Client: Which surface of the target does this minibinder cover?

Consultant: The target is an NYN domain-containing protein from Helicobacter bilis. The 63-residue binder lays a short strand alongside a strand near the target's C-terminus, and its two helices cover a neighboring loop and helix. All structures and outcomes here are computed predictions, not measurements.

Client: These are the sequences.

Target: MAVKRPRVAIVFDSENNAAQTRQRITTSMERVLRHGNVVLKAAFGFASKRLQQTYREYGITNYSRNGRIDTQKNIADMRICKYAKEHYREFDCLVIVSDDNDFTPLLTFLKEKGKRVVVYGTQKVGRMLLCESNEYYELRKVCQ

Starting binder: QPEDLVAISREDLEKLARLYRLIKKVSDDPEKAARLEERFAREKARIFERARRRAEEEEEAAQ

Backbone model:
């Protein structure tokens, strides 16, 4: 049988430094194509109007809310985890754009389901998330 | 084609994962765990820097 290219989902944690600039979003969308066929593109958490426009330009489904402040922290983390758990049958590989250790249990869950887990994050990543990832890519600062 | 995303090699990730598992095994000895955590931090920094240099060298060779 022919080997199919992996189906890739990419999710952006808009509240994490890894995903807070247009350049980091564009870089991520360019690189993600190397992992396979991108079938899901989603963003979560508070995002400025400028970031929301960037998501629209790249066809990223925007679950981000402009100006919304919830009383509970980590709402974006919860929504990302729920989204990934609802959709894991639709992908072979998840790319998460964030360096937040709170995603470590999600990576464990997905790996138990036979999925490849990839993180685009910063050098500040904690040891738990870094060591749980199958692949880690450091987002460098882009000089002006 | 920018060096905006730098891959950490699979071999280097496995090295860090083994060290992290060792840290967890000695969690009942705080002084030994702390020393291993310092070693983890040093190795992580070295690995990230090596990956950056590798990416720069590959970019230059592609010229």
């Amino acid at each position: 049988m022919a080997v199919k290219r992996p189906r890739v989902a990419i999710v952006f944690d808009s509240e994490n430094n890894a995903a807070q600039t247009r350049q980091r979003i564009t870089t991520s969308m360019e690189r993600v194509l190397r992992h396979g066929n991108v079938v899901l593109k989603a963003a979560f958490g508070f995002a400025s109007k400028r970031l929301q426009q960037t998501y629209r330009e790249y066809g990223i489904t925007n679950y981000s809310r402009n100006g919304r402040i919830d009383t509970q922290k980590n709402i974006a983390d919860m929504r990302i985890c729920k989204y990934a758990k609802e959709h894991y049958r639709e992908f072979d590989c998840l790319v998460i754009v964030s360096d937040d250790n709170d995603f470590t249990p999600l990576l464990t869950f997905l790996k138990e389901k036979g999925k490849r887990v990839v993180v685009y994050g910063t050098q500040k990543v904690g040891r738990m998330l870094l060591c749980e990832s199958n692949e880690y890519y450091e987002l460098r600062k882009v000089c002006q | 084609q920018p060096e905006d995303l730098v891959a950490i090699s699979r071999e280097d990730l496995e090295k860090l994962a083994r060290l992290y598992r060792l840290i967890k095994k000695v969690s009942d000895d705080p002084e030994k765990a702390a020393r291993l955590e310092e070693r983890f931090a040093r190795e992580k920094a070295r690995i990230f820097e090596r990956a950056r240099r590798r990416a720069e060298e590959e970019e230059e060779a592609a010229q």

Each step alters the working design, the best binder so far. Could Leu5→Arg/Arg52→Glu weaken the interaction?

Consultant: Yes, it likely weakens it greatly. Binder Leu5 nestles among target Thr27, Arg31, Tyr120, Tyr137 and Leu139, whereas arginine finds no stable contact. Binder Glu52 loses Arg52's salt bridge to target Glu138, and backbone hydrogen bonds to target Tyr136 and Arg140 disappear. Charge probably suits Leu5's largely nonpolar site poorly, though either swap could be responsible.

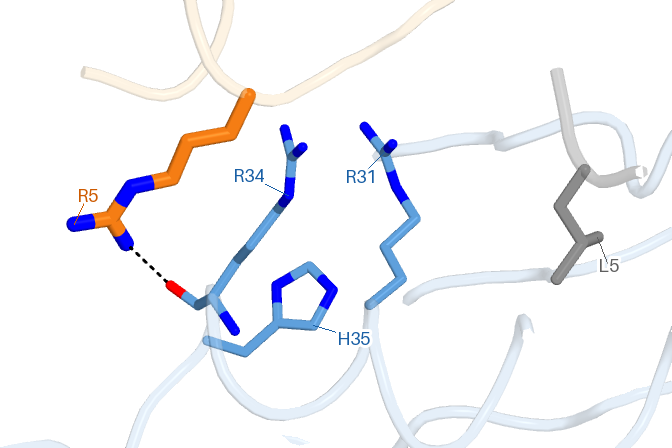
Leu5→Arg near target Arg31, Arg34 and His35, with the old binder overlaid on the new pose, the old side chain gray, the new orange and target residues blue. Throughout, dashed lines are the polar contacts of just the one model drawn; only those that persist from model to model count as bonds in the text.

Client: Is Val6→Ala/Phe48→Ala worse at binding than the working design?

Consultant: Yes, it is predicted to be far worse. Binder Val6 lies against target Arg140, and binder Phe48 against target Gln123, Leu130, Tyr136 and Glu138. The variant cannot be placed reliably, so lost packing is only a plausible explanation.

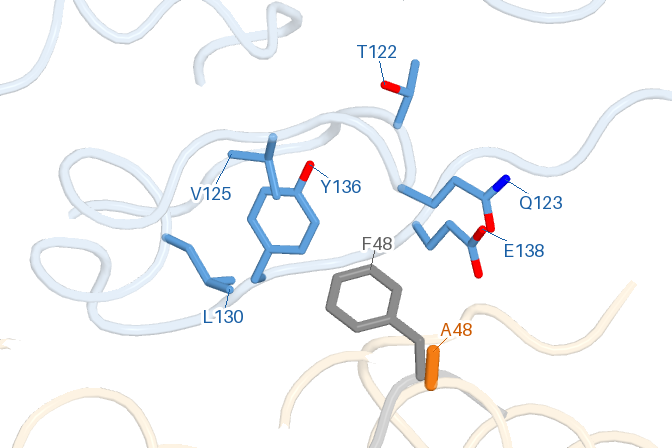
Phe48→Ala overlaid on the earlier design's pose, near target Gln123, Leu130, Tyr136 and Glu138.

Client: Would Leu13→Phe/Arg52→Glu hurt the binder's grip?

Consultant: Yes, it should weaken binding sharply. In the binder's first helix, Leu13 touches target Leu130, Glu135 and Tyr136; phenylalanine keeps only Leu130. Binder Glu52 forms a salt bridge with target Arg140 but sits near the negative Glu138. Poor fit and repulsion may both contribute.

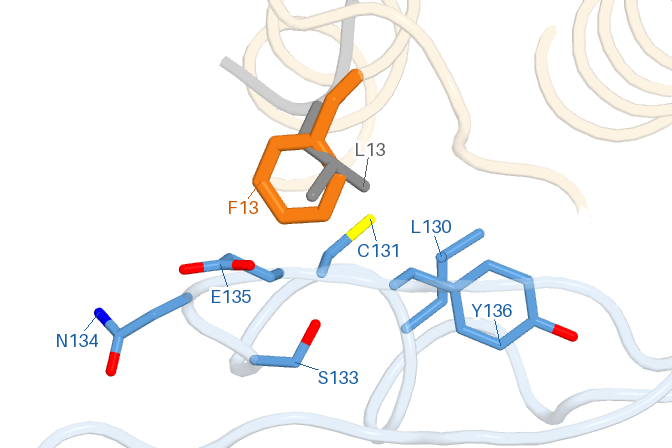
Leu13→Phe beside target Leu130, Glu135 and Tyr136.

Client: Could Tyr20→Met/Arg52→Lys weaken the interaction?

Consultant: Unlikely; it should stay similar. Binder Met20 keeps tyrosine's contacts with target Arg127 and Cys131 but loses Met128. Binder Lys52 rests against target Arg140, giving up the bonds to Gln123 and Glu138, which suggests those are dispensable. The starting binder remains the working design.

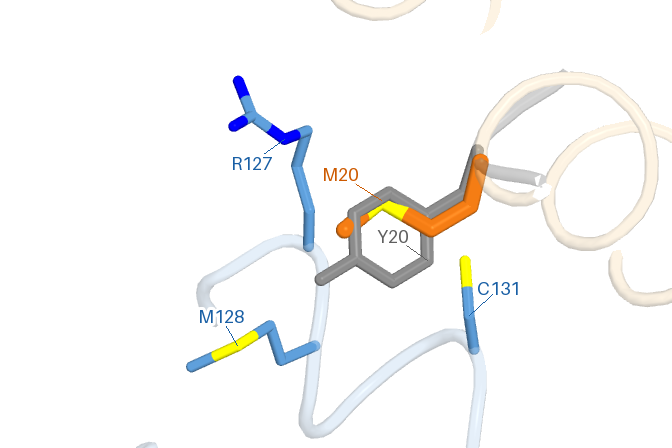
Tyr20→Met beside target Arg127, Met128 and Cys131.

Client: Is Leu13→Lys/Lys44→Asn worse at binding?

Consultant: Yes, much worse in the predictions. Binder Lys13 trades leucine's packing against target Leu130 for hydrogen bonds to the backbone of Leu130 and Ser133. In the binder's second helix, Asn44 loses lysine's bonds to the target backbone at Gln123 and Val125, probably for lack of reach. Binder Ile8 also lets go of target Tyr136.

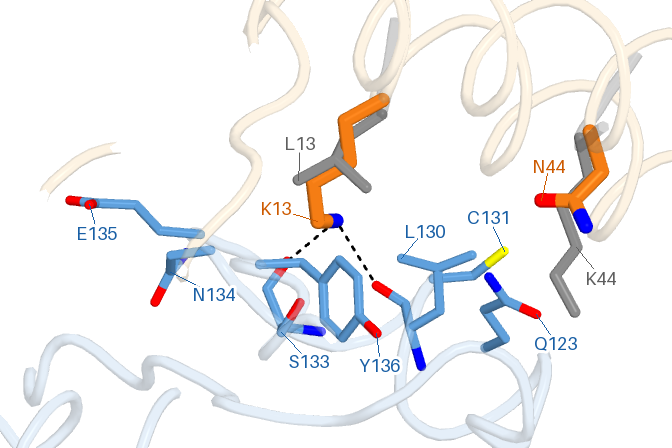
Leu13→Lys/Lys44→Asn near target Gln123, Leu130, Ser133 and Tyr136.

Client: Would Asp4→Leu/Ala7→Pro hurt the grip?

Consultant: No, it is predicted to improve it, and both swaps enter the working design. Binder Leu4 keeps the backbone bond to target Arg140 and lies against Val142, where aspartate contacts Thr27. Binder Pro7 touches target Tyr137, as alanine does. Binder Pro2 gains a backbone bond to target Val142, and binder Glu3 a salt bridge to target Arg24. Longer strand pairing and nonpolar contact may explain the gain, but neither swap is isolated.

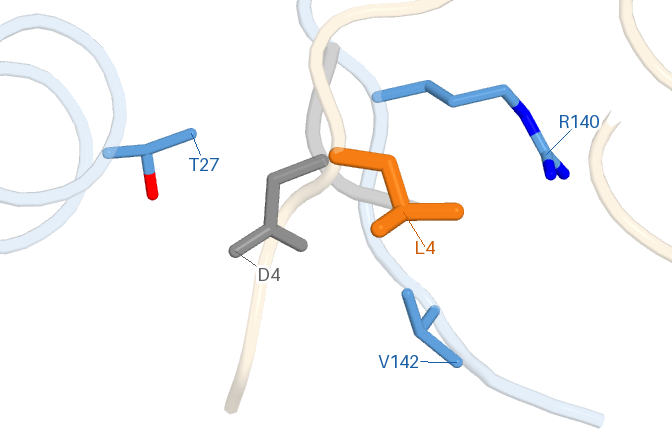
Asp4→Leu near target Thr27, Arg140 and Val142.

Client: Could Glu3→Gln/Glu37→Phe weaken the interaction?

Consultant: Yes, it likely does. Binder Glu3 pairs with target Arg24, while glutamine only grazes Gln23 and Thr27. Binder Phe37 leans on target Arg127 without glutamate's salt bridge. Losing either charge pair could account for the decline.

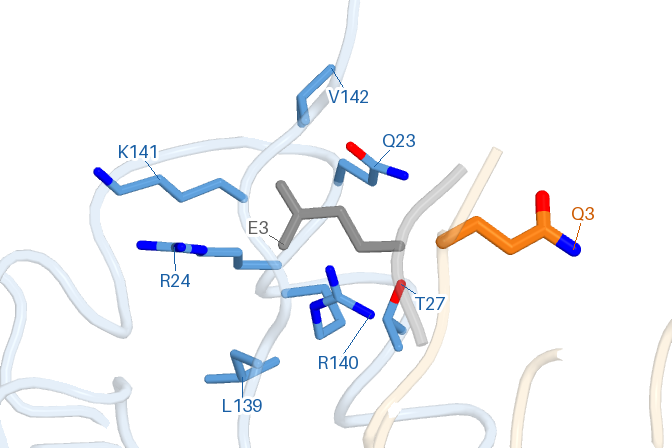
Glu3→Gln near target Gln23, Arg24 and Thr27.

Client: Is Leu5→Phe/Val6→Leu worse than the working design?

Consultant: Yes, predicted binding is worse. Binder Phe5 reaches target Arg34 but loses leucine's contacts with Thr27 and Leu139, perhaps because the ring is too bulky. Binder Leu6 keeps valine's backbone bond to target Glu138, although leucine generally favors strands less.

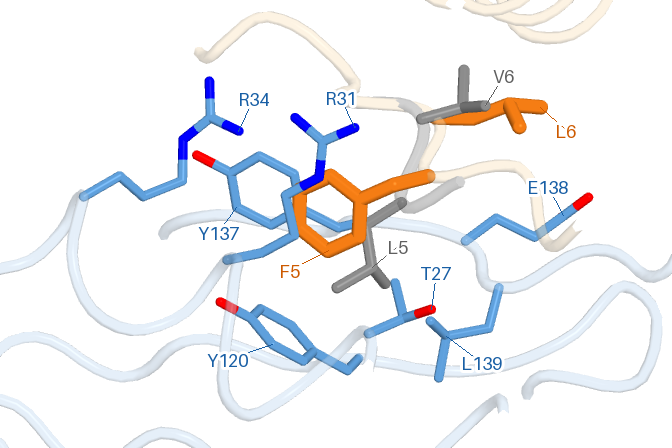
Leu5→Phe/Val6→Leu near target Arg31, Arg34, Tyr120, Tyr137 and Glu138.

Client: Would Glu3→Gln/Pro7→Phe hurt the grip?

Consultant: Yes, it should weaken binding. Binder Phe7 keeps proline's contact with target Tyr137 and adds Glu135, but binder Gln3 again lacks the salt bridge to target Arg24. Two setbacks sharing this swap suggest that the charge matters, without proving it.

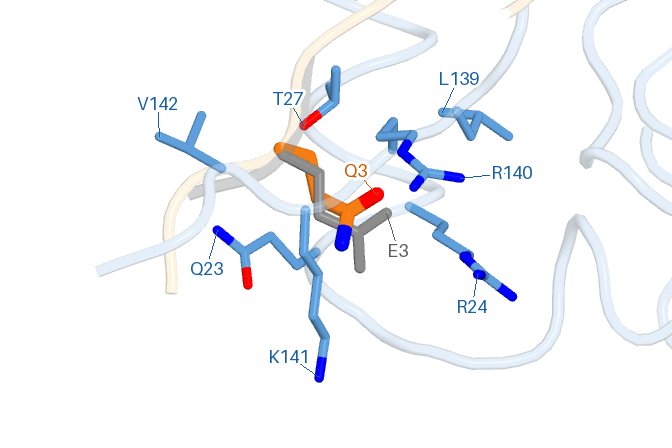
Glu3→Gln with target Gln23, Arg24, Thr27 and Arg140.

Client: Could Gln1→Asn/Pro2→Ile weaken the interaction?

Consultant: Unlikely; it should stay similar, so neither swap is kept. The binder's first residue only brushes the target either way. Binder Ile2 adds contact with target Gln144 and retains the bond to Val142, which uses the backbone and so need not depend on proline.

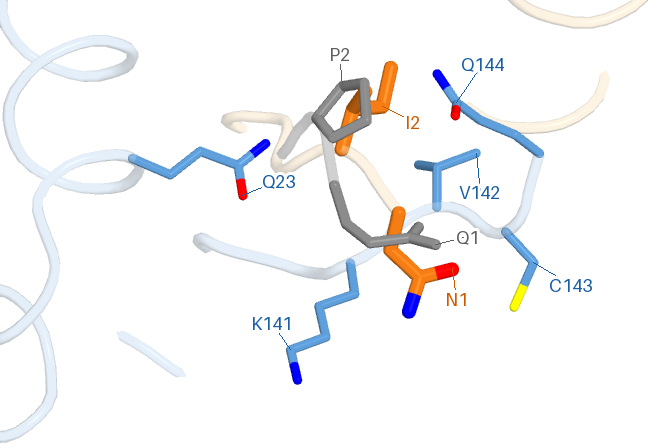
Gln1→Asn/Pro2→Ile near target Gln23, Val142 and Gln144.

Client: Is Tyr20→Asn/Arg52→Gly worse at binding?

Consultant: No, it is predicted to be better, and it becomes the working design. Binder Asn20 loses tyrosine's contact with target Met128 but hydrogen-bonds to Arg127 and still touches Cys131. Binder Gly52 gives up arginine's bonds to target Gln123 and Glu138, while removing a positive charge near Arg140. Binder Ile23 now meets target Arg127, and binder Lys44 and Phe48 engage target Val125. The new contacts, reduced repulsion or both may help.

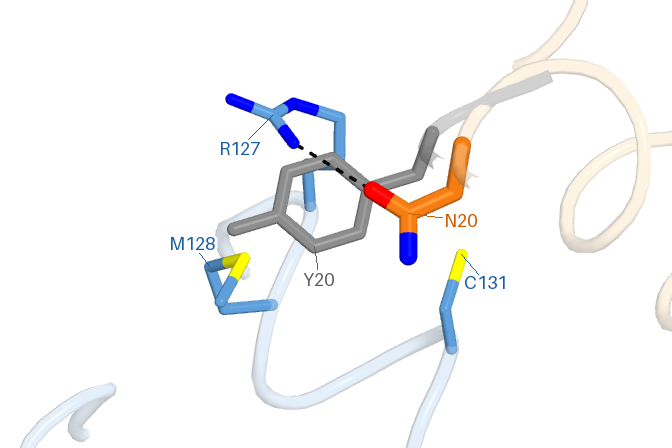
Tyr20→Asn beside target Arg127, Met128 and Cys131.

Client: Would Ile8→Met/Phe40→Tyr hurt the grip?

Consultant: No, binding should hold steady, and the working design stays. Binder Met8 preserves isoleucine's backbone bond to target Tyr136, and binder Tyr40 covers target Arg127 and Cys131 as phenylalanine does. Target Leu130 gains contact with Met8 but loses binder Lys44 and Phe48, possibly an even trade.

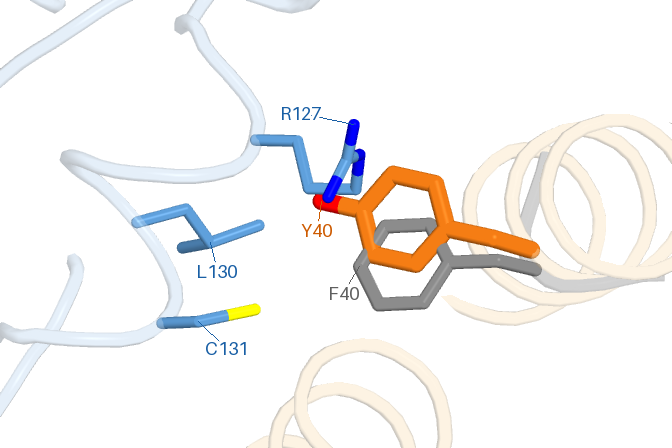
Phe40→Tyr beside target Arg127, Leu130 and Cys131.

Client: Could Leu16→Phe/Asn20→Arg weaken the interaction?

Consultant: Yes, it likely weakens it. Binder Phe16 meets target Leu130 more fully than leucine does. Binder Arg20 gains a salt bridge to target Glu132 but loses asparagine's hydrogen bond to Arg127. Setting one arginine against another may outweigh those gains.

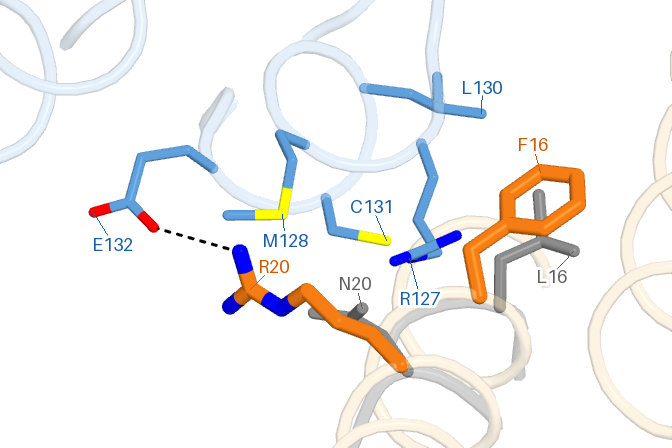
Leu16→Phe/Asn20→Arg near target Arg127, Leu130, Cys131 and Glu132.

Client: Is Pro2→Ile/Ala17→Ile worse at binding?

Consultant: No, it is predicted to be equivalent and is not carried forward. Binder Ile2 again keeps the backbone bond to target Val142, and binder Ile17 settles against target Cys131, which alanine hardly reaches. The contacts do not explain why the extra packing brings no gain.

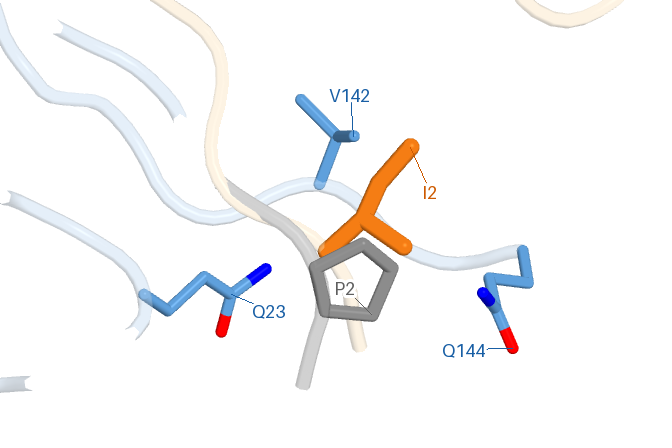
Pro2→Ile near target Gln23, Val142 and Gln144.

Client: Would Val6→Leu/Ile8→Arg hurt the grip?

Consultant: Yes, it should weaken binding severely. Both positions keep their backbone bonds, but binder Arg8 abandons isoleucine's packing against target Tyr136 for a salt bridge with Glu138, close to the positive Arg140. Lost nonpolar contact and repulsion are plausible causes, and binder Leu6 may share the blame.

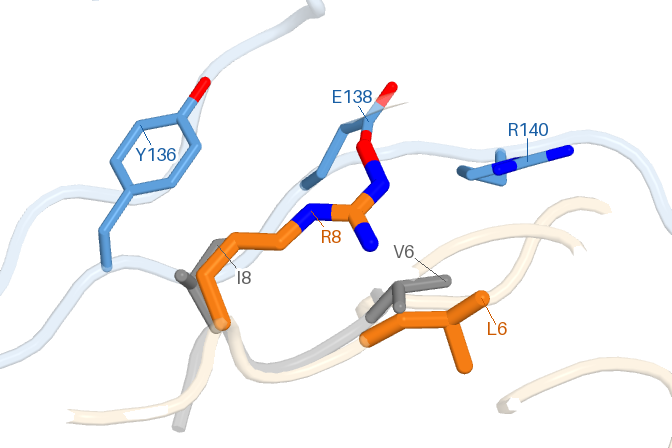
Val6→Leu/Ile8→Arg beside target Tyr136, Glu138 and Arg140.

Client: Could Leu5→Ala/Val6→Ile weaken the interaction?

Consultant: Unlikely; it should stay similar, leaving the working design unchanged. Binder Ala5 still touches target Arg31 and Tyr137 but loses Thr27, Tyr120 and Leu139. Binder Ile6 reproduces valine's contacts. Either leucine's full bulk is unnecessary, or the strand-favoring isoleucine compensates.

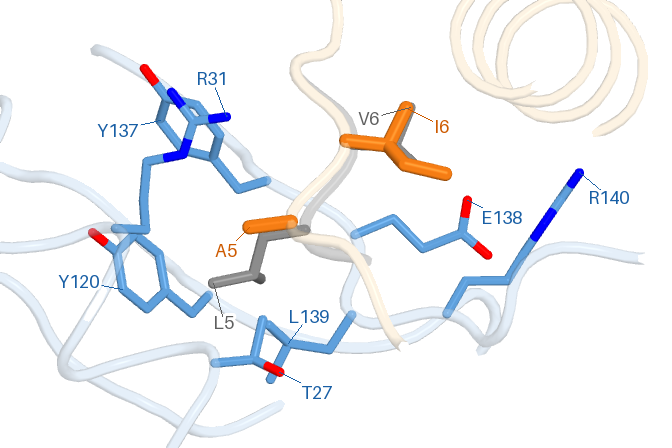
Leu5→Ala/Val6→Ile near target Arg31, Tyr137, Glu138 and Arg140.

Client: Which design comes out best overall?

Consultant: The one carrying Asp4→Leu/Ala7→Pro/Tyr20→Asn/Arg52→Gly. It is predicted to bind better than the start, with a confidently modelled interface.

Its sequence: QPELLVPISREDLEKLARLNRLIKKVSDDPEKAARLEERFAREKARIFERAGRRAEEEEEAAQ

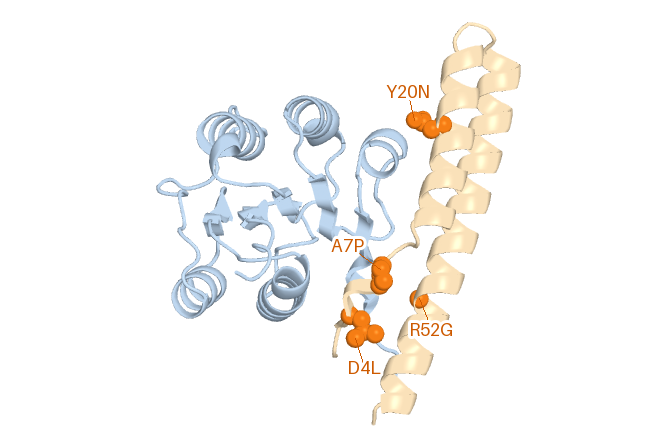
The whole final complex, with the target pale blue, the binder pale orange and side chains that differ from the start as orange spheres.

Client: What does this target want from a binder?

Consultant: The predictions favor backbone pairing of binder positions 2, 4, 6 and 8 with target Val142, Arg140, Glu138 and Tyr136. Because the swaps come in pairs, side-chain preferences are inferences. Along that binder stretch, they point to glutamate at 3 for target Arg24, leucine at 4 together with proline at 7, a small or medium aliphatic residue at 5, valine or isoleucine at 6, and a nonpolar residue at 8.

On the binder's helices, they favor Leu13 and Phe48 against target Leu130 and Tyr136, and Lys44 reaching the target's loop backbone. Target Arg127 is best served by binder Asn20, Glu37 and an aromatic ring at 40, while binder position 52 can be glycine.

In the binder, the predictions argue against positive charge at 5, 8, 13 or 20, phenylalanine at 5 or 13, leucine at 6, glutamate at 52, neutralizing Glu3, and trimming Val6 and Phe48 together to alanine.